Minibinder edits against acyl-coenzyme A thioesterase 13

The target is acyl-coenzyme A thioesterase 13 from Spiruromorpha, a group of nematodes; the sequence may be just one domain. Its site combines an exposed strand with neighbouring helices and loops. Structures and outcomes here are all computed by a model, with nothing measured in the lab.

Target sequence: MANKSLIYLKKMFRDFEGTKDFAYCVRNCVINKATEDGHVEIELKVADEHLNPSGTIHGGFTATLVNIVSTAAVLASGRPTGGRSVDLSISYQSVAKPGETIIAESTVRKTTRNLAFINTKVYRKIDNMSIATGQDTKTFLPVE

Starting binder, 64 residues: SIEIRTRNPDHVLIYILALVDAYGATDATLTITRIGEGVYDVRIRSPDEDVTVRVTVIVEEEEN

This is the structural model for those sequences.
Amino acid sequence: MANKSLIYLKKMFRDFEGTKDFAYCVRNCVINKATEDGHVEIELKVADEHLNPSGTIHGGFTATLVNIVSTAAVLASGRPTGGRSVDLSISYQSVAKPGETIIAESTVRKTTRNLAFINTKVYRKIDNMSIATGQDTKTFLPVE
Amino acid sequence: SIEIRTRNPDHVLIYILALVDAYGATDATLTITRIGEGVYDVRIRSPDEDVTVRVTVIVEEEEN
Repeated sequence: MANKSLIYLKKMFRDFEGTKDFAYCVRNCVINKATEDGHVEIELKVADEHLNPSGTIHGGFTATLVNIVSTAAVLASGRPTGGRSVDLSISYQSVAKPGETIIAESTVRKTTRNLAFINTKVYRKIDNMSIATGQDTKTFLPVE
Repeated sequence: SIEIRTRNPDHVLIYILALVDAYGATDATLTITRIGEGVYDVRIRSPDEDVTVRVTVIVEEEEN
């Protein structure tokens, strides 16, 4: 059964190759799952472009990944837009190093007419060590 | 505080996240909260630090 949300999300991630902003850094993600109940799993191999000066994954990059995959989960759940974050919270637990593969897994926990609440886990693929967890609250109300 | 001028306000969060650097922390949190039209508080908390930066976004008009 073709998942139209998965097809759309693959195009969205491919289009990141044409961006001139920080989202370019996620262009090489692989989408492993996208379900119509709002669950998206992606994986990414940490490369030099994703690092902070100390040589581990950049905290801002991890937060960007959470935001992008949360948006993908909202779209997979059937919303016409991914909404806009009004609150984004990231708890950092461990670091990842270049060459390691990480998984970002977002689930729409709850949706209302005007809001969506998404939880994300970021973890190392080989042993499931938690790297970060995130909470993204998105609004669908018009910009004021 | 930081001021960002942009023609695309939907990308503001990405610009803010790109500025959050070098925090190779464990045991830390990052919170970004929209507190008003174009105004965000960016907070980084750890056992040793609690820093909040206010970011104001000014949207430039499209050409007419």

The binder's second strand pairs with the target backbone from Val86 to Tyr92, while its first helix lies against target Phe22, Ala63, Thr64 and Leu88. Below, three-letter names denote target residues unless marked as the binder's, and all edits are to the binder. Each mutant is made from, and compared with, the incumbent, the best design so far.

The first mutant changes aspartate 27 to glycine and isoleucine 32 to valine, strand residues whose backbones hydrogen-bond to Tyr92 and Leu88 respectively. Predicted binding is improved, and it becomes the incumbent. Both backbone pairings survive, and binder Ile14 gains contact with Asp21. Valine suits a strand, but the contacts do not reveal which edit helps.

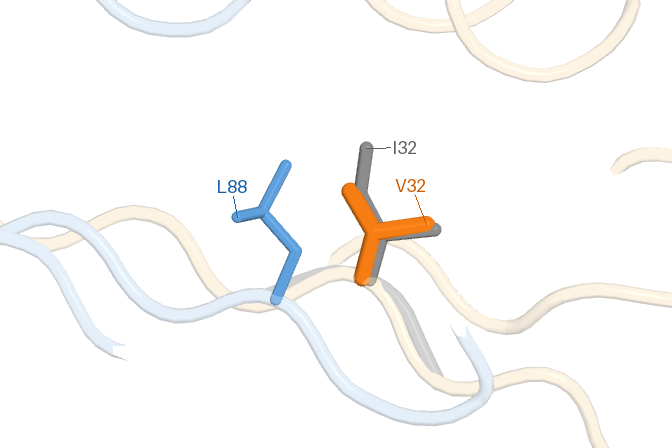
Isoleucine 32 to valine beside target Leu88, with the old side chain gray, the new one orange and the target blue. Only one of the repeated predictions is pictured each time, with dashes for its possible hydrogen bonds; the text follows the consensus of the predictions, so the two can differ.

Next come leucine 17 to isoleucine and leucine 30 to alanine. The former, in the helix, rests on Ala63, Thr64 and Leu88; the latter pairs with Ile90 and lies against Ile90 and Tyr92. This mutant is far less likely to bind, by the model, which cannot place it with confidence. Alanine probably leaves a hydrophobic gap, and isoleucine's early branch may fit the helix poorly.

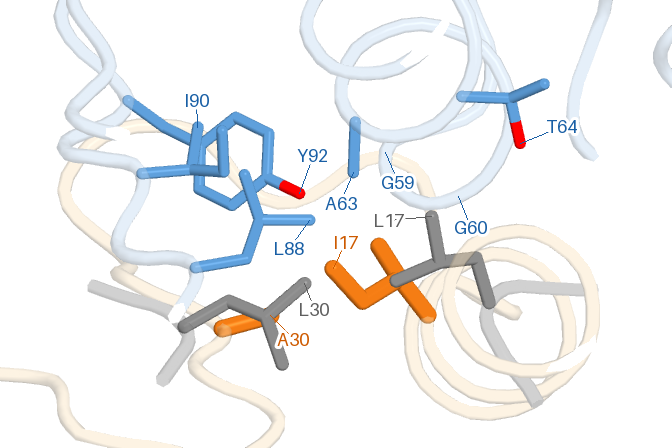
Leucine 17 to isoleucine and leucine 30 to alanine, overlaid on the incumbent's pose near target Ala63, Thr64, Leu88, Ile90 and Tyr92.

In the loops, histidine 11 to arginine is paired with tyrosine 23 to arginine. The histidine touches Thr19 and hydrogen-bonds to Asp21; the tyrosine has no lasting target contact. The mutant is predicted to bind more tightly and takes over as incumbent. Binder Arg11 forms a salt bridge with Asp21 while Arg23 stays free, so charge pairing is the likelier explanation.

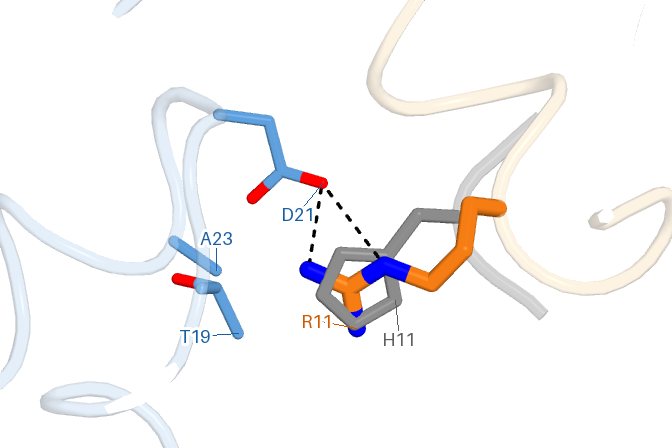
Histidine 11 to arginine near target Thr19, Asp21 and Ala23.

Valine 20 to alanine and valine 32 to aspartate alter a loop residue resting on Gly60 and the strand partner of Leu88. Predicted binding is greatly reduced, with no reliable placement. Aspartate is a poor strand former and would bring charge near Val86 and Leu88, though lost packing at position 20 could also matter.

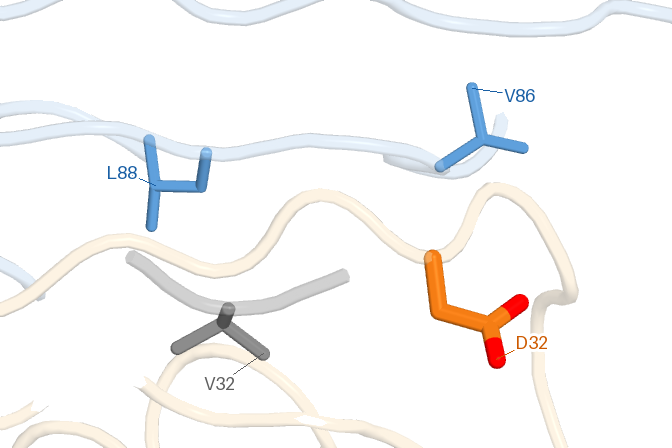
Valine 32 to aspartate, overlaid on the incumbent's pose beside target Val86 and Leu88.

Another mutant takes threonine 31 to asparagine and serine 46 to threonine. Position 31 only grazes Asp87, Leu88 and Ser89, and position 46, in the third strand, makes no steady contact. Predicted binding is essentially unchanged, so the incumbent stays. The asparagine hydrogen-bonds to Asp87 and Ser89, but such bonds may simply replace ones to water.

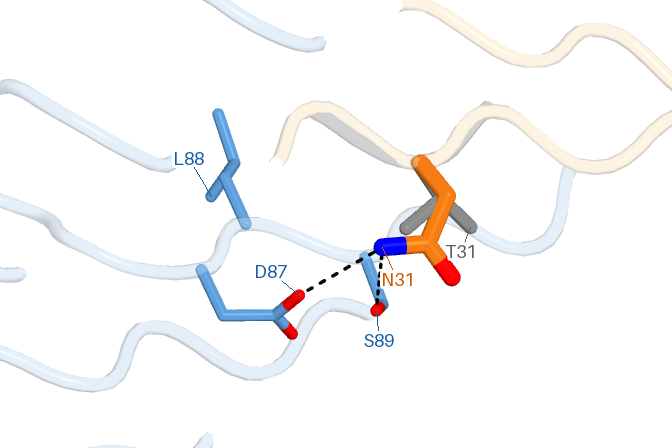
Threonine 31 to asparagine by target Asp87, Leu88 and Ser89.

Threonine 26 to valine comes with glycine 36 to serine. The loop threonine touches Gln93 and hydrogen-bonds to its backbone; the strand glycine has no regular partner. The pair is predicted to improve binding and is carried forward. Valine gives up the hydrogen bond but lies against both Gln93 and Ser94. Binder Ser36 makes no steady contact, yet its neighbour Glu37 now forms a salt bridge with Arg84 and touches Val143. Either change could account for the gain.

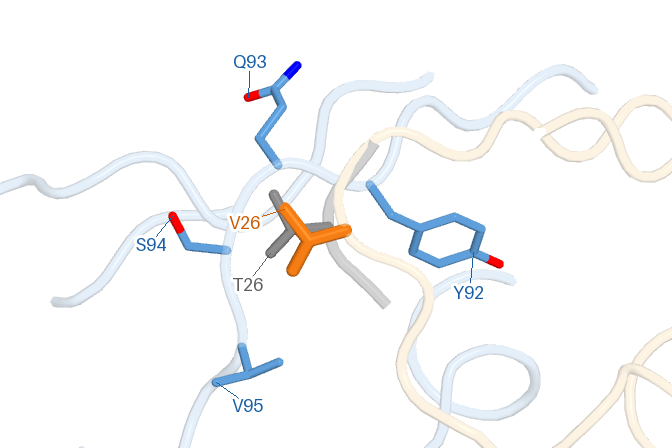
Threonine 26 to valine near target Tyr92, Gln93, Ser94 and Val95.

Glycine 27 to histidine and valine 32 to tyrosine revisit the backbone partners of Tyr92 and Leu88. The model finds this mutant much less likely to bind and gives no trustworthy arrangement. Two bulky rings may crowd the strand pairing.

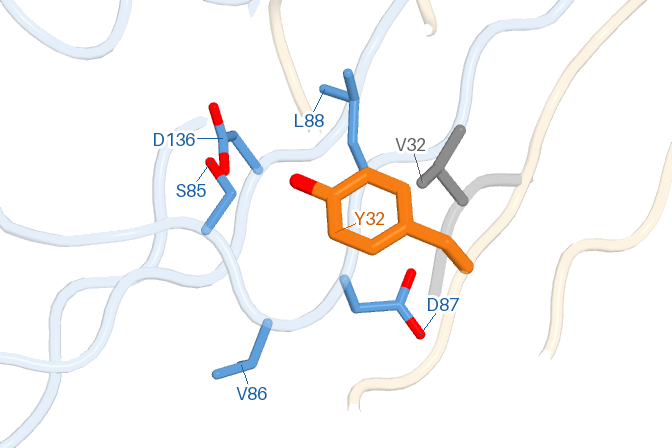
Valine 32 to tyrosine, overlaid on the incumbent's pose near target Ser85 to Leu88 and Asp136.

On the helix, the edits are leucine 13 to glutamate and isoleucine 14 to aspartate. The leucine touches Leu88, and the isoleucine sits against Asp21, Phe22 and Thr64. The mutant is predicted to bind far more weakly. Glutamate hydrogen-bonds to Asn67 and the Ser85 backbone, but aspartate keeps only Phe22. Binder Tyr15 loses Asp21, and the salt bridge to Arg84 goes. The new polar bonds probably cannot repay lost hydrophobic packing and an acid placed near Asp21.

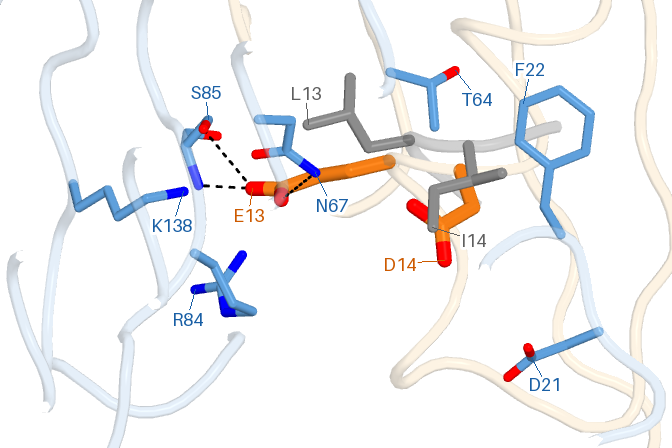
Leucine 13 to glutamate and isoleucine 14 to aspartate among target Asp21, Phe22, Thr64, Asn67 and Ser85.

Aspartate 10 to glutamate, in a loop, is combined with serine 46 to threonine; neither old residue holds a target contact. Predicted binding is reduced. The replacements make no steady contact either, so the interface offers no explanation.

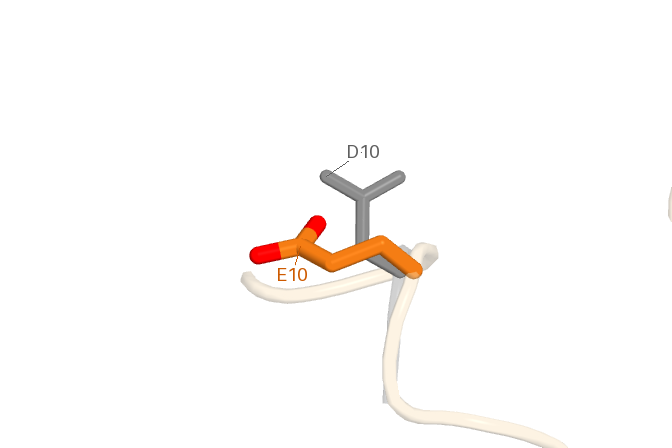
Aspartate 10 to glutamate, with no target residue close enough to draw.

Proline 9 to lysine and alanine 25 to glutamine affect loop positions, one clear of the target and one brushing Tyr92. They are predicted to impair binding severely. Their own contacts stay the same, but binder Leu13 loses Leu88 and Glu37 loses its bridge to Arg84, while Arg11 gains Phe16. Removing proline's rigidity might shift the helix that follows it.

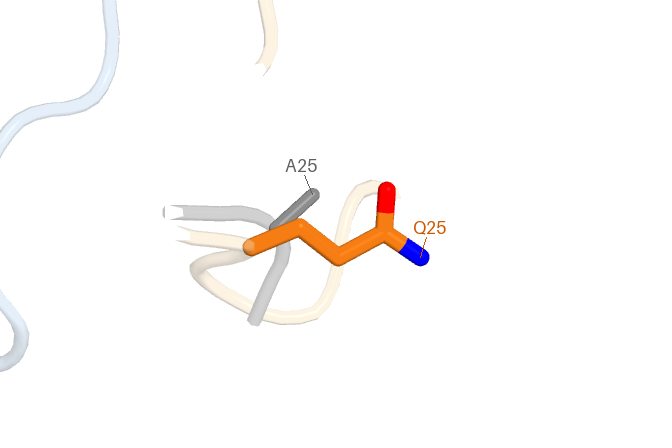
Alanine 25 to glutamine, with no target residue within drawing range.

Arginine 11 to glutamine and leucine 30 to aspartate replace the salt-bridge partner of Asp21 and the side chain against Ile90 and Tyr92. Predicted binding is sharply reduced, and no dependable complex emerges. Glutamine lacks the charge for the bridge, and aspartate is probably costly to bury on that hydrophobic patch.

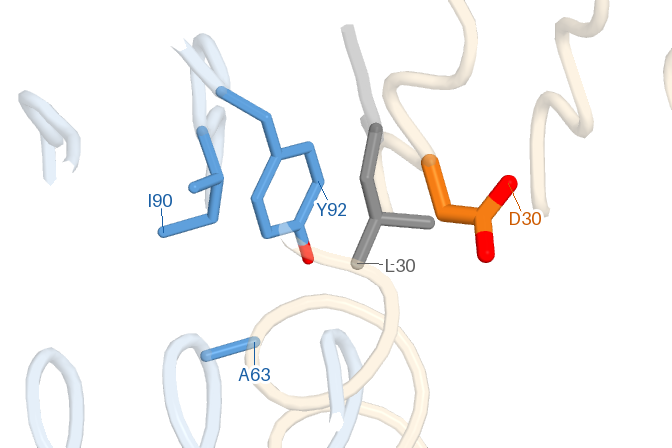
Leucine 30 to aspartate, overlaid on the incumbent's pose near target Ala63, Ile90 and Tyr92.

One mutant combines arginine 11 to lysine, isoleucine 14 to phenylalanine, alanine 25 to leucine and valine 32 to alanine. The old residues respectively bridge to Asp21, contact Asp21, Phe22 and Thr64, graze Tyr92, and pair with Leu88. It is predicted to bind much more weakly. The salt bridge and backbone pairing persist, and position 25 still only grazes Tyr92. Phenylalanine, however, lies against Ala23, Asn67 and Ile68 instead, and binder Leu13, Tyr15 and Leu17 all lose contacts. The ring may unseat the helix, though it is not tested alone.

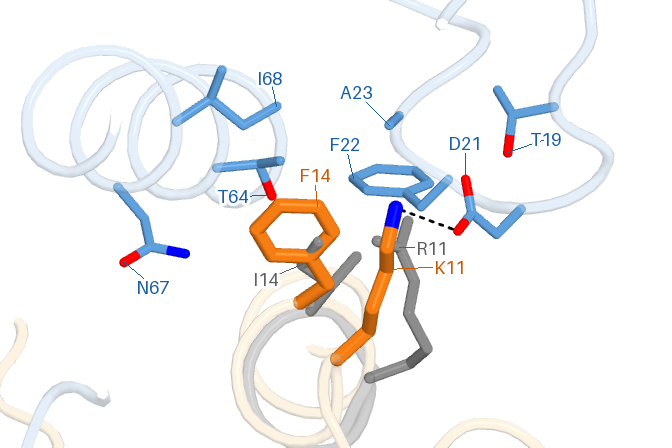
Isoleucine 14 to phenylalanine and arginine 11 to lysine near target Asp21, Phe22, Ala23, Thr64, Asn67 and Ile68.

Isoleucine 14 to glutamate is then tried with tyrosine 15 to methionine. Both helix residues touch Asp21, and the isoleucine also reaches Phe22 and Thr64. By the model, binding is far less likely. Glutamate only skims Asp21, Thr64 and Asn67, methionine has no steady contact, and binder Thr33 loses its hydrogen bond to Asp87. Lost packing and repulsion from Asp21 are plausible causes.

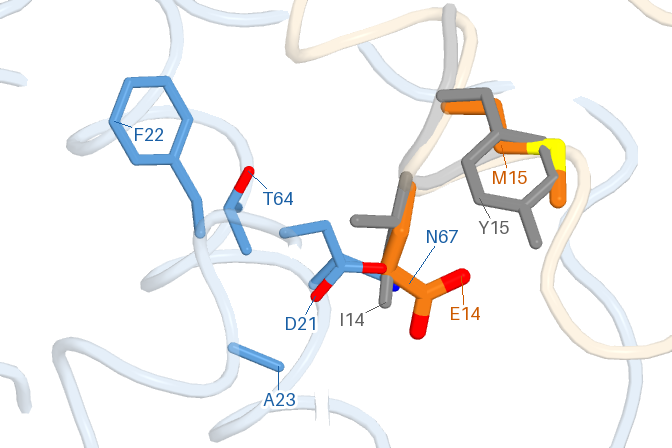
Isoleucine 14 to glutamate and tyrosine 15 to methionine near target Asp21, Phe22, Thr64 and Asn67.

Isoleucine 14 to valine alters the same helix contact with Asp21, Phe22 and Thr64, while alanine 28 to serine alters a backbone partner of Tyr92. The mutant is predicted to bind more weakly. Serine keeps the pairing, and the binder's loop gains backbone bonds to Gly59 and Asn52, but valine retains only Asp21, and binder Ala18 loses Phe22. Valine seems too short to fill the space.

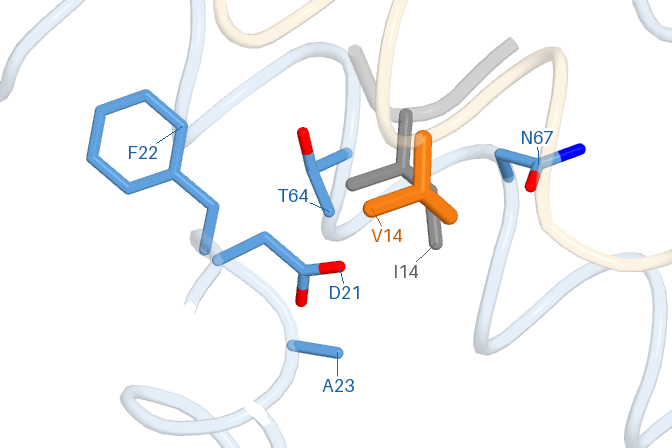
Isoleucine 14 to valine near target Asp21, Phe22 and Thr64.

Glycine 24 to serine and leucine 30 to phenylalanine change a loop residue brushing Asn52 and the strand residue lying on Ile90 and Tyr92. The pair is predicted to impair binding greatly. Serine now touches Tyr92, while phenylalanine keeps the backbone pairing with Ile90 but loses the packing. Binder Leu13, Ile14 and Leu17 also shed contacts. The ring may fit badly, or the loop may need glycine's flexibility.

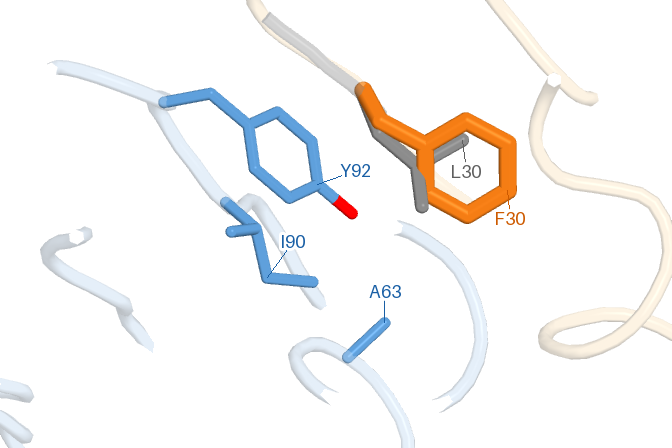
Leucine 30 to phenylalanine beside target Ala63, Ile90 and Tyr92.

A further mutant combines aspartate 10 to glutamate, alanine 22 to leucine, threonine 31 to asparagine and isoleucine 35 to valine. Positions 10 and 35 have no steady contact; the loop alanine grazes Asn52 and Gly59, and the threonine grazes Asp87 to Ser89. Predicted binding is improved, making this the incumbent. Leucine lies against Tyr92, asparagine hydrogen-bonds to Ser89, and the backbone of binder Val20 bonds to His58 and Gly60. The edits at 10 and 31 appeared earlier in mutants showing no gain, so leucine anchoring the loop is a plausible, unproven cause.

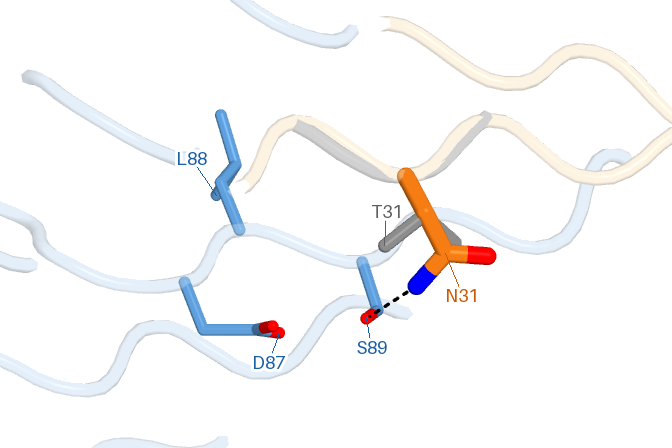
Threonine 31 to asparagine near target Asp87, Leu88 and Ser89.

This last incumbent is the best design overall, confidently modelled and predicted to bind far more tightly than the start.

Final binder: SIEIRTRNPERVLIYILALVDLRGAVGATLNVTRVSEGVYDVRIRSPDEDVTVRVTVIVEEEEN

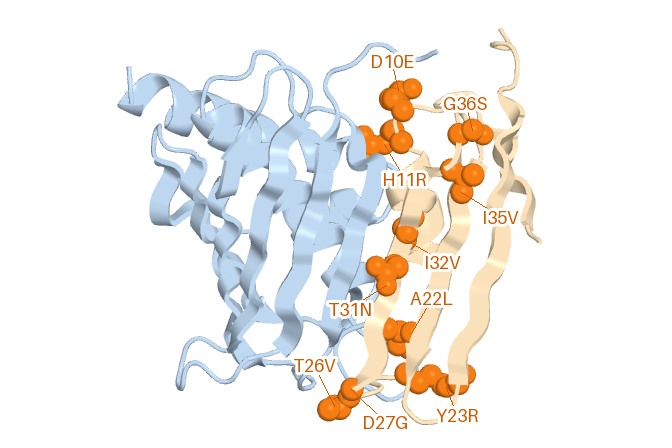
The whole final complex, with the target pale blue, the binder pale orange and side chains that differ from the start as orange spheres.

The predictions favor a binder that pairs a strand with target Val86 to Tyr92 and covers the adjoining surface with closely fitting aliphatic side chains. On the binder's helix, that means leucine 13 against Leu88, isoleucine 14 against Phe22 and Thr64, and leucine 17 against Ala63, Thr64 and Leu88. On its strand, it means leucine 30 against Ile90 and Tyr92, and a medium, branched residue such as valine at 32. Around the rim, the favored designs offer arginine 11 to Asp21, leucine 22 to Tyr92 and valine 26 to Gln93 and Ser94.

Since edits always come in combination, individual preferences are inferences. Still, the predictions argue against acids at binder positions 13, 14, 30 and 32, and against either aromatic rings or smaller side chains at 14, 30 and 32. They also suggest caution with proline 9 and glycine 24, and give little reason to trade hydrophobic packing in the centre of the interface for extra hydrogen bonds.